# Mutating an antibody Fv against a bacterial ParB/Sulfiredoxin domain-containing protein

Target, a ParB/Sulfiredoxin domain-containing protein: MPVIDLAWHLDLPFWANGGKPFKVRPSAVAADRSRYPAQWERTMAADLRFALHARTRSTGQVVILDGIHRLLKASILGWPTVNVRLLTEADLDDIAIAAPR

Starting Fv, numbered sequentially along each chain: VH: QVQLVQSGAEVKKPGSSVKVSCKASGGNSLLDAFSWVRQAPGQGLEWMGWIIQLLDIANYAQKFQGRVIITADESSNTAYMELNSLKSEDTAVYYCAKGSLRRLSDDGYLSLAAIDIWGQGTMVTVSS VL: DIVLTQTPLSLPVSLGDQASISCRSSQSLLDSDGNTYFHWYLQKPGQSPKLLIYKVSNRASGVPDRFSGSGSGTDFTLKISRVEAEDLGVYFCSQVNSSAEVTFGAGTKLELK

Predicted starting complex, target first:
Amino acid sequence: MPVIDLAWHLDLPFWANGGKPFKVRPSAVAADRSRYPAQWERTMAADLRFALHARTRSTGQVVILDGIHRLLKASILGWPTVNVRLLTEADLDDIAIAAPR
Amino acid sequence: QVQLVQSGAEVKKPGSSVKVSCKASGGNSLLDAFSWVRQAPGQGLEWMGWIIQLLDIANYAQKFQGRVIITADESSNTAYMELNSLKSEDTAVYYCAKGSLRRLSDDGYLSLAAIDIWGQGTMVTVSS
Amino acid sequence: DIVLTQTPLSLPVSLGDQASISCRSSQSLLDSDGNTYFHWYLQKPGQSPKLLIYKVSNRASGVPDRFSGSGSGTDFTLKISRVEAEDLGVYFCSQVNSSAEVTFGAGTKLELK
Repeated sequence: MPVIDLAWHLDLPFWANGGKPFKVRPSAVAADRSRYPAQWERTMAADLRFALHARTRSTGQVVILDGIHRLLKASILGWPTVNVRLLTEADLDDIAIAAPR
Repeated sequence: QVQLVQSGAEVKKPGSSVKVSCKASGGNSLLDAFSWVRQAPGQGLEWMGWIIQLLDIANYAQKFQGRVIITADESSNTAYMELNSLKSEDTAVYYCAKGSLRRLSDDGYLSLAAIDIWGQGTMVTVSS
Repeated sequence: DIVLTQTPLSLPVSLGDQASISCRSSQSLLDSDGNTYFHWYLQKPGQSPKLLIYKVSNRASGVPDRFSGSGSGTDFTLKISRVEAEDLGVYFCSQVNSSAEVTFGAGTKLELK
């Protein structure tokens, strides 16, 4: 799947800052790695052999469920595409079956 | 700050359906969840379900599975709750609420951490 | 399903009293990430519920320091050091599990004697 079609995710504040969740955009980490060394190291350690998990929204748009560090790494490395696994409704239900007590 | 404004009170007959809207204003984030909670007169709070707007994934309380449909419209920043096959015991104030998210794993899967901001509530009365 | 049991269901007080409300969970609420997603809400008469305490002991924005939360595992407590008139209403405990299922306690009505 083309990285450019998924790149909008990199502008969402997915990552924590100072223990507060959802404050840092992945694109900000790529732009200033010295400010975010832990997120940079995590991104560069990501394993692009594993497909990103995604689903198709009712609008037809593909949204990432898992693998934002892999997407950012692919973008930094200039990859034109990434491997994506589209989860079905049944796949989502299987994940939910592991509910805690 | 963020505010949630719900649609007005409704009077319904048994067997009908109701659809309540909840518009968020003063902020907009795809990384928010909308939750629906009801309160029958003189009773406690009963969670109905939630939706994560970014993922378009809804989760329902077992009691309401098959009767409730929760949706969200990203373009209008509005969540909806539709309750079908209404009975007199469905008479309640229906609240929407905005929730904070957390990760279930190190690199993925979003879930609800807390319910924070609540709408004003919508009274739904079911009577013959 | 996780059940939250609040005690007492009604707590009559005089203004200036200390108050203590208990909530017990049928299962440990300690998550595998080391957090406990257990919260307290206050519903004043005629109003929507409002978040009071999140993750056991953290006061929400604007909540006075006379409110404190404590507990772990299955047993949780909300304390009010000096009850004021604005504190009257119904207090609900709540939990969120890893499947994002939410439960509430039955509520504790804090009311004047």

All structures and binding outcomes here are predicted, and none has been measured.

## Step 1: VH I57L/L104D

VH Ile57, in CDR-H2, rests against target Arg55 and Leu92, while VH Leu104, in CDR-H3, has no stable partner. The double mutant ranks better and becomes the running best. Leu57 keeps only the Leu92 contact and Asp104 gains none, so the contacts do not explain the improvement.

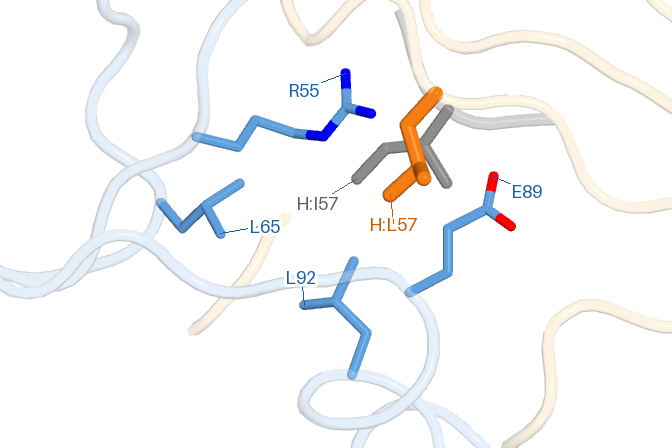
VH I57L, with the old side chain gray, the new one orange, and target Arg55, Leu65, Glu89 and Leu92 blue. The close-ups each come from a single predicted structure, whose polar contacts are dashed; the text follows the consensus of the predictions, so the two can differ.

## Step 2: VH R102G/Y109K

VH Arg102 grazes target Phe22. VH Tyr109 hydrogen-bonds to target His53 and lies against Leu65, Asp66 and Ile95. Computed binding goes down sharply, and no reliable complex emerges. Lysine probably suits this largely nonpolar patch poorly, and glycine may loosen CDR-H3.

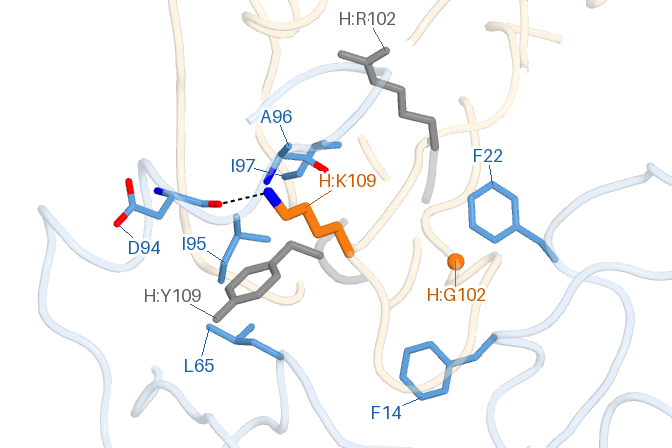
VH R102G/Y109K with target Phe22, Leu65, Ile95 and Ile97.

## Step 3: VH L30E/VL S99W

VH Leu30, in CDR-H1, brushes target Arg57, and VL Ser99, in CDR-L3, skims target Ile97, Ala98 and Ala99. The pair is predicted to diminish binding. Glu30 now meets target Leu12, while Trp99 makes only glancing contacts. A carboxylate beside leucine may lose water without gaining a polar partner.

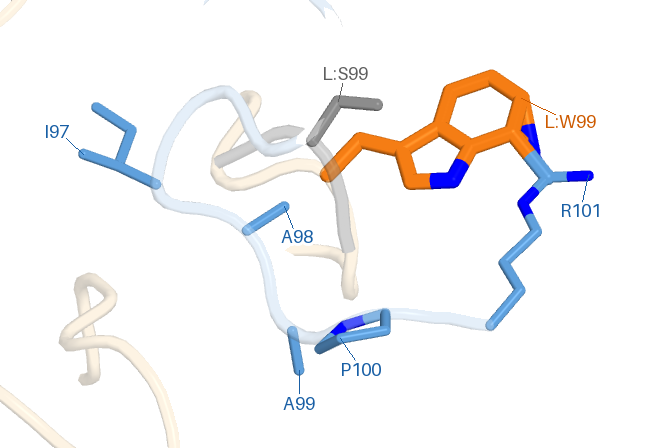
VL S99W beside the target stretch from Ile97 to Arg101.

## Step 4: VH L30F/R102S

VH Leu30 and Arg102 make only light contact, with target Arg57 and Phe22 respectively. This variant ranks worse. Phe30 reaches target Trp8, Leu12 and Arg57, and Ser102 has no lasting contact. The pose shifts, however, and CDR-H2 loses contacts, including the backbone hydrogen bond from VH Asp56 to target Arg55. Those losses may outweigh the added packing.

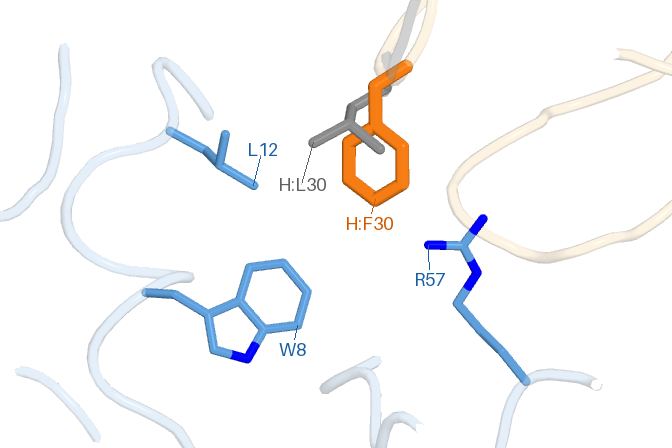
VH L30F with target Trp8, Leu12 and Arg57.

## Step 5: VH L55Y/VL E101W

VH Leu55 makes a backbone hydrogen bond to target Arg55 and sits against Val63 and Leu65. VL Glu101 has no regular partner. Computed binding goes up, and both mutations join the running best.

Tyr55 keeps the Arg55 bond and the Leu65 packing, and adds a hydrogen bond to the Leu65 backbone. Trp101 just reaches target Ala96. A ring with a polar tip plausibly suits this strand, although either mutation could be responsible.

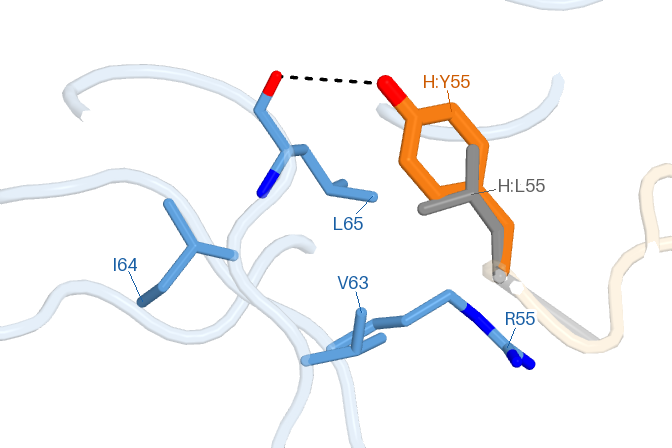
VH L55Y with target Arg55, Val63, Ile64 and Leu65.

## Step 6: VH D104R/G108D

VH Asp104 lightly touches target Pro100 and Arg101, as VH Gly108 does target Leu65 and Asp66. The mutations are predicted to boost binding and are carried forward. Neither new residue holds a steady contact, but VH Arg103 regains a hydrogen bond to the target Phe14 backbone. The benefit may be indirect, through the shape of CDR-H3.

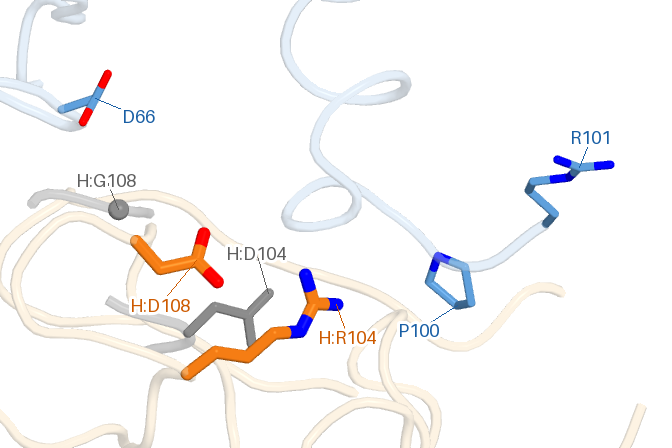
VH D104R/G108D with target Asp66, Pro100 and Arg101.

## Step 7: VH D56E/Y109F

VH Asp56 hydrogen-bonds to target Arg55 and Ser58 and leans on Arg57. VH Tyr109 bonds to target His53, and its packing now extends to Ile97. The result ranks worse than the running best.

Glu56 keeps its bonds and adds a salt bridge to Arg57, though VH Leu57 loses contact with target Arg55. Phe109 preserves the packing but loses the His53 bond, which suggests that the hydroxyl matters.

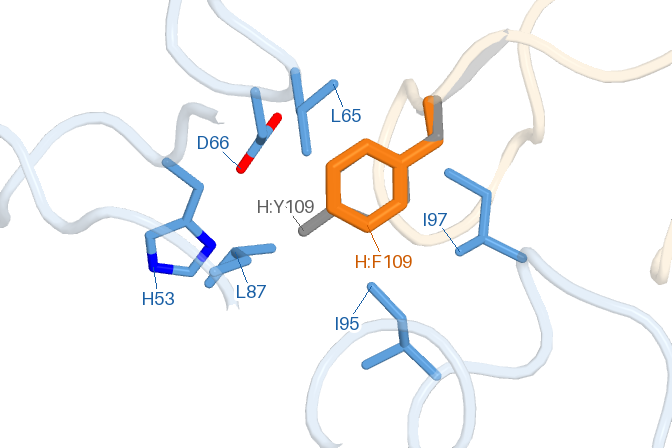
VH Y109F with target His53, Leu65, Asp66, Ile95 and Ile97.

## Step 8: VH Y55F/VL S98Y

VH Tyr55 now lies on target Leu65 and Ile97, with its backbone bonded to Arg55. VL Ser98 grazes target Ala96. Computed binding goes down steeply.

Phe55 retains those contacts and adds target Val63, and Tyr98 remains peripheral. Elsewhere, VH Arg103 loses target Phe14 and VH Leu31 loses target Phe22, which may contribute. Tyr55 shows no hydrogen bond to Leu65 in the running best, so losing that bond is not a ready explanation.

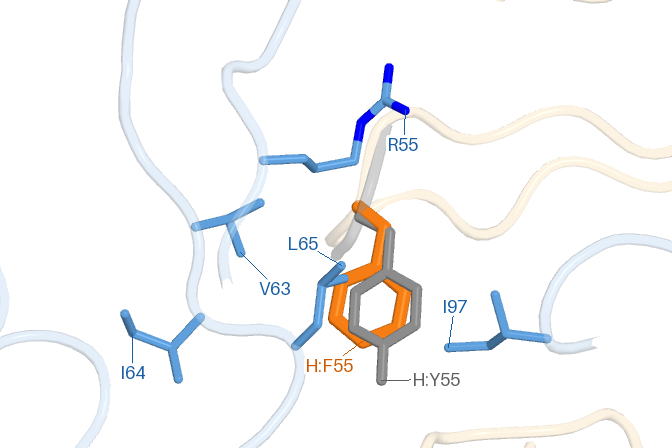
VH Y55F with target Arg55, Val63, Leu65 and Ile97.

## Step 9: VH R104I/Y109P

VH Arg104 has no fixed partner, whereas VH Tyr109 spans target His53, Leu65, Asp66, Ile95 and Ile97. The mutant ranks worse. Ile104 is likewise unengaged, and Pro109 keeps only Ile97. Proline is probably too short to cover this patch, and it also constrains the backbone.

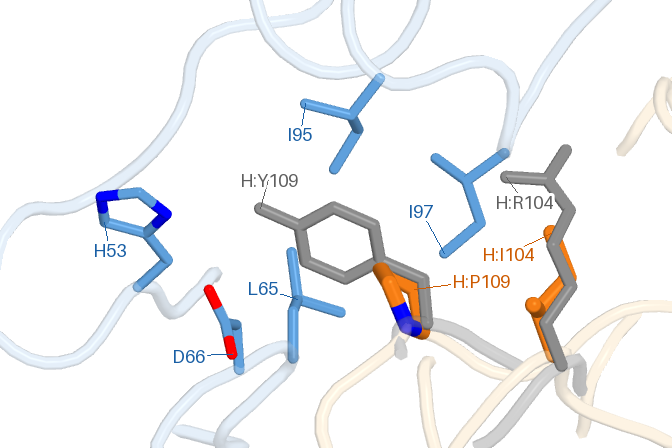
VH R104I/Y109P with target His53, Leu65, Asp66, Ile95 and Ile97.

## Step 10: VH Y55F/Y109L

Both VH tyrosines contact target Leu65 and Ile97, and Tyr109 also engages His53, Asp66 and Ile95. Replacing them is predicted to diminish binding greatly.

Phe55 again adds target Val63. Leu109 keeps the nonpolar contacts but loses His53 and Asp66. CDR-H3 gains backbone bonds, yet VH Asp106 lets go of target Trp15 and Gln39. Hydrophobic packing alone seems insufficient here, though the two mutations' shares cannot be separated.

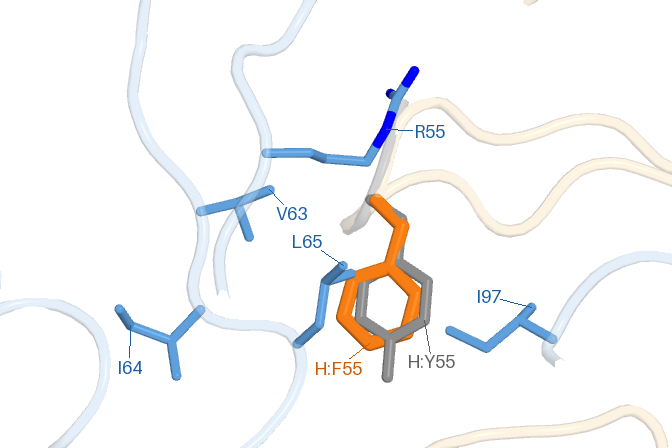
VH Y55F beside target Arg55, Val63, Ile64, Leu65 and Ile97.

## Step 11: VH D107Y/VL W101F

VH Asp107 forms a salt bridge with target Arg42 and a hydrogen bond with His69. VL Trp101 now rests on target Pro100. Computed binding goes down. Tyr107 merely brushes target Ile95, Phe101 skims target Ala99, and VH Asp106 again loses Trp15 and Gln39. The lost charge pairing and proline packing are both likely costs.

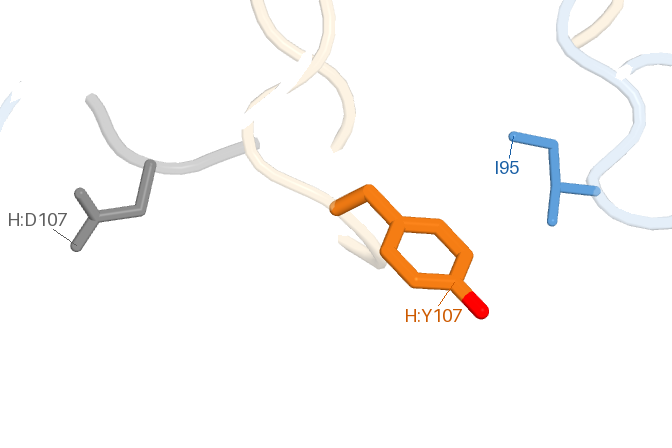
VH D107Y with target Ile95, the old binder overlaid on the new pose.

## Step 12: VH L54E/L101W

VH Leu54 nestles among target Trp8, Phe14 and Val63, with a backbone bond to Arg57. VH Leu101 touches target Phe22. The design ranks far worse, and its placement is too uncertain to assign contacts. Burying a charge in that hydrophobic cluster is probably costly, and tryptophan may crowd Phe22.

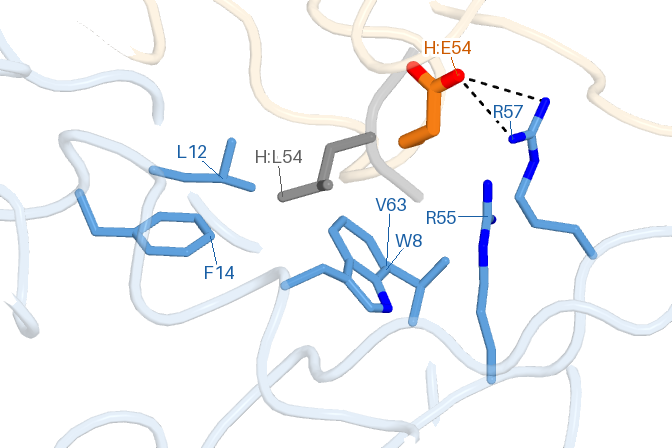
VH L54E with target Trp8, Leu12, Phe14 and Val63.

## Step 13: VH L54I/L57I

VH Leu54 occupies that same cluster, and VH Leu57 now contacts target Arg55, Leu92 and Ile97. The two isoleucines are predicted to diminish binding. Both keep their contacts, and Ile57 adds target Ala98, so the contacts leave the decline unexplained. Branching nearer the backbone may fit CDR-H2 less well.

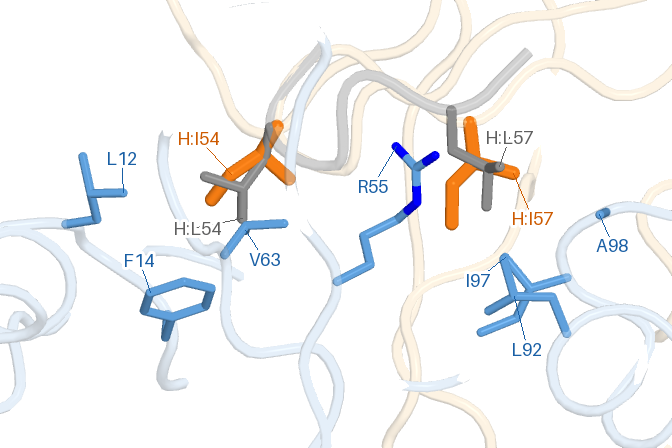
VH L54I/L57I with target Phe14, Arg55, Val63, Leu92, Ile97 and Ala98.

## Step 14: VH L54Y/L101V

VH Leu54 lies against target Trp8, Phe14 and Val63, and VH Leu101 against target Phe22. Computed binding goes down by a wide margin.

Val101 still meets Phe22, and Tyr54 extends its packing and hydrogen-bonds to target His9 and the Ile64 backbone. However, VH Gln53 loses its bond to target Arg57, and VH Asn59 its bond to target Ala99. The larger ring may displace the rest of CDR-H2.

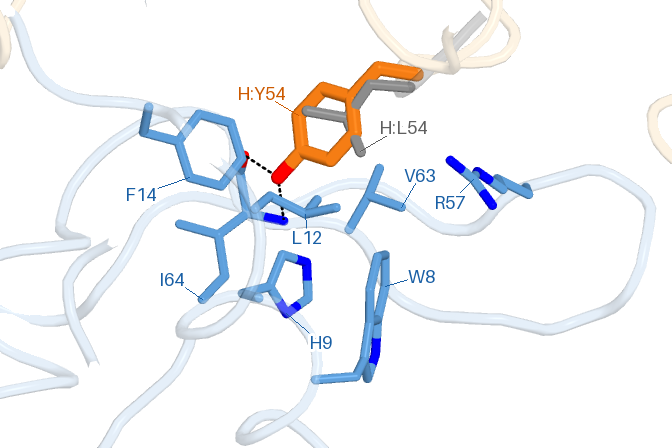
VH L54Y with target Trp8, His9, Phe14, Val63 and Ile64.

## Step 15: VH Q53Y/N59L

VH Gln53 bonds through its backbone to target Arg57, and VH Asn59 hydrogen-bonds to the backbone of target Ala98 and Ala99. This pair ranks worse. Tyr53 keeps its bond, but Leu59 disengages and VH Tyr55 loses target Ile97. The likely cause is that leucine lacks asparagine's hydrogen-bonding amide.

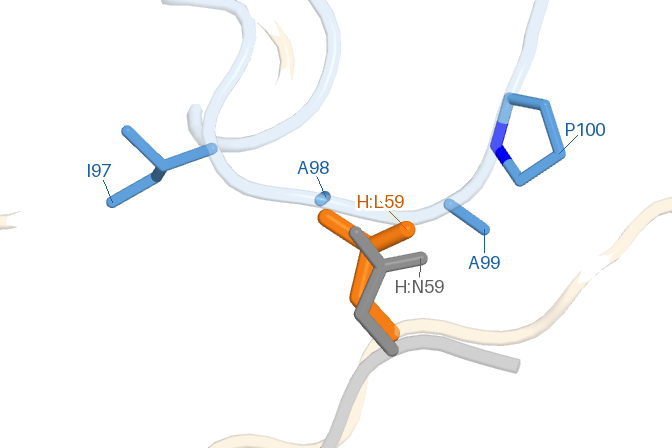
VH N59L with target Ile97, Ala98, Ala99 and Pro100.

## The overall best: VH L55Y/I57L/L104R/G108D/VL E101W

The design reached in step 6, which builds on steps 1 and 5, ranks far better than the start and has a confidently predicted interface.

Final Fv: VH: QVQLVQSGAEVKKPGSSVKVSCKASGGNSLLDAFSWVRQAPGQGLEWMGWIIQLYDLANYAQKFQGRVIITADESSNTAYMELNSLKSEDTAVYYCAKGSLRRRSDDDYLSLAAIDIWGQGTMVTVSS VL: DIVLTQTPLSLPVSLGDQASISCRSSQSLLDSDGNTYFHWYLQKPGQSPKLLIYKVSNRASGVPDRFSGSGSGTDFTLKISRVEAEDLGVYFCSQVNSSAWVTFGAGTKLELK

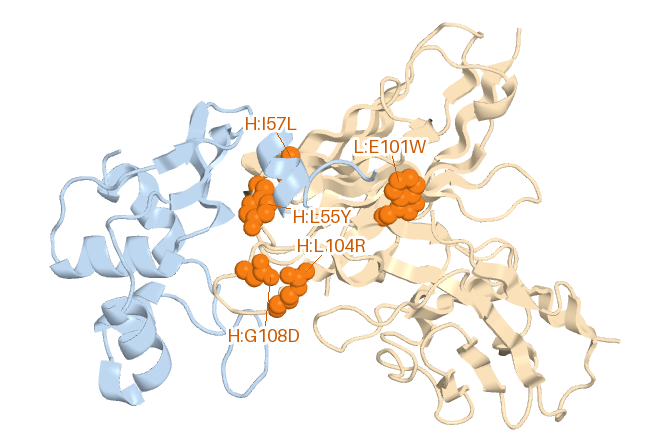
The final complex, with the target pale blue, the binder pale orange, and side chains that differ from the start as orange spheres.

## What this target wants from a binder

The predictions favor an interface carried by CDR-H2 and CDR-H3. Because mutations come in pairs, preferences at single positions are inferences.

In CDR-H2, they favor backbone bonds from VH residues 53 to 56 to target Arg55 and Arg57. VH Leu54 fits the target's Trp8, Phe14 and Val63 cluster, VH Tyr55 and Leu57 supply packing, and VH Asp56 and Asn59 offer short polar side chains to target loops.

In CDR-H3, they favor VH Tyr109, whose ring covers target Leu65, Ile95 and Ile97 while its hydroxyl reaches His53. They also favor an acid at VH 107 for target Arg42 and His69, and leucine at VH 101 against target Phe22. VL Trp101 adds a broad ring against target Pro100.

The predictions disfavor charge, extra bulk or beta-branching at VH 54, phenylalanine at VH 55, replacing VH Tyr109, and glutamate or phenylalanine at VH 30. Extra contacts at one position are a poor guide to computed binding when established hydrogen bonds are lost elsewhere.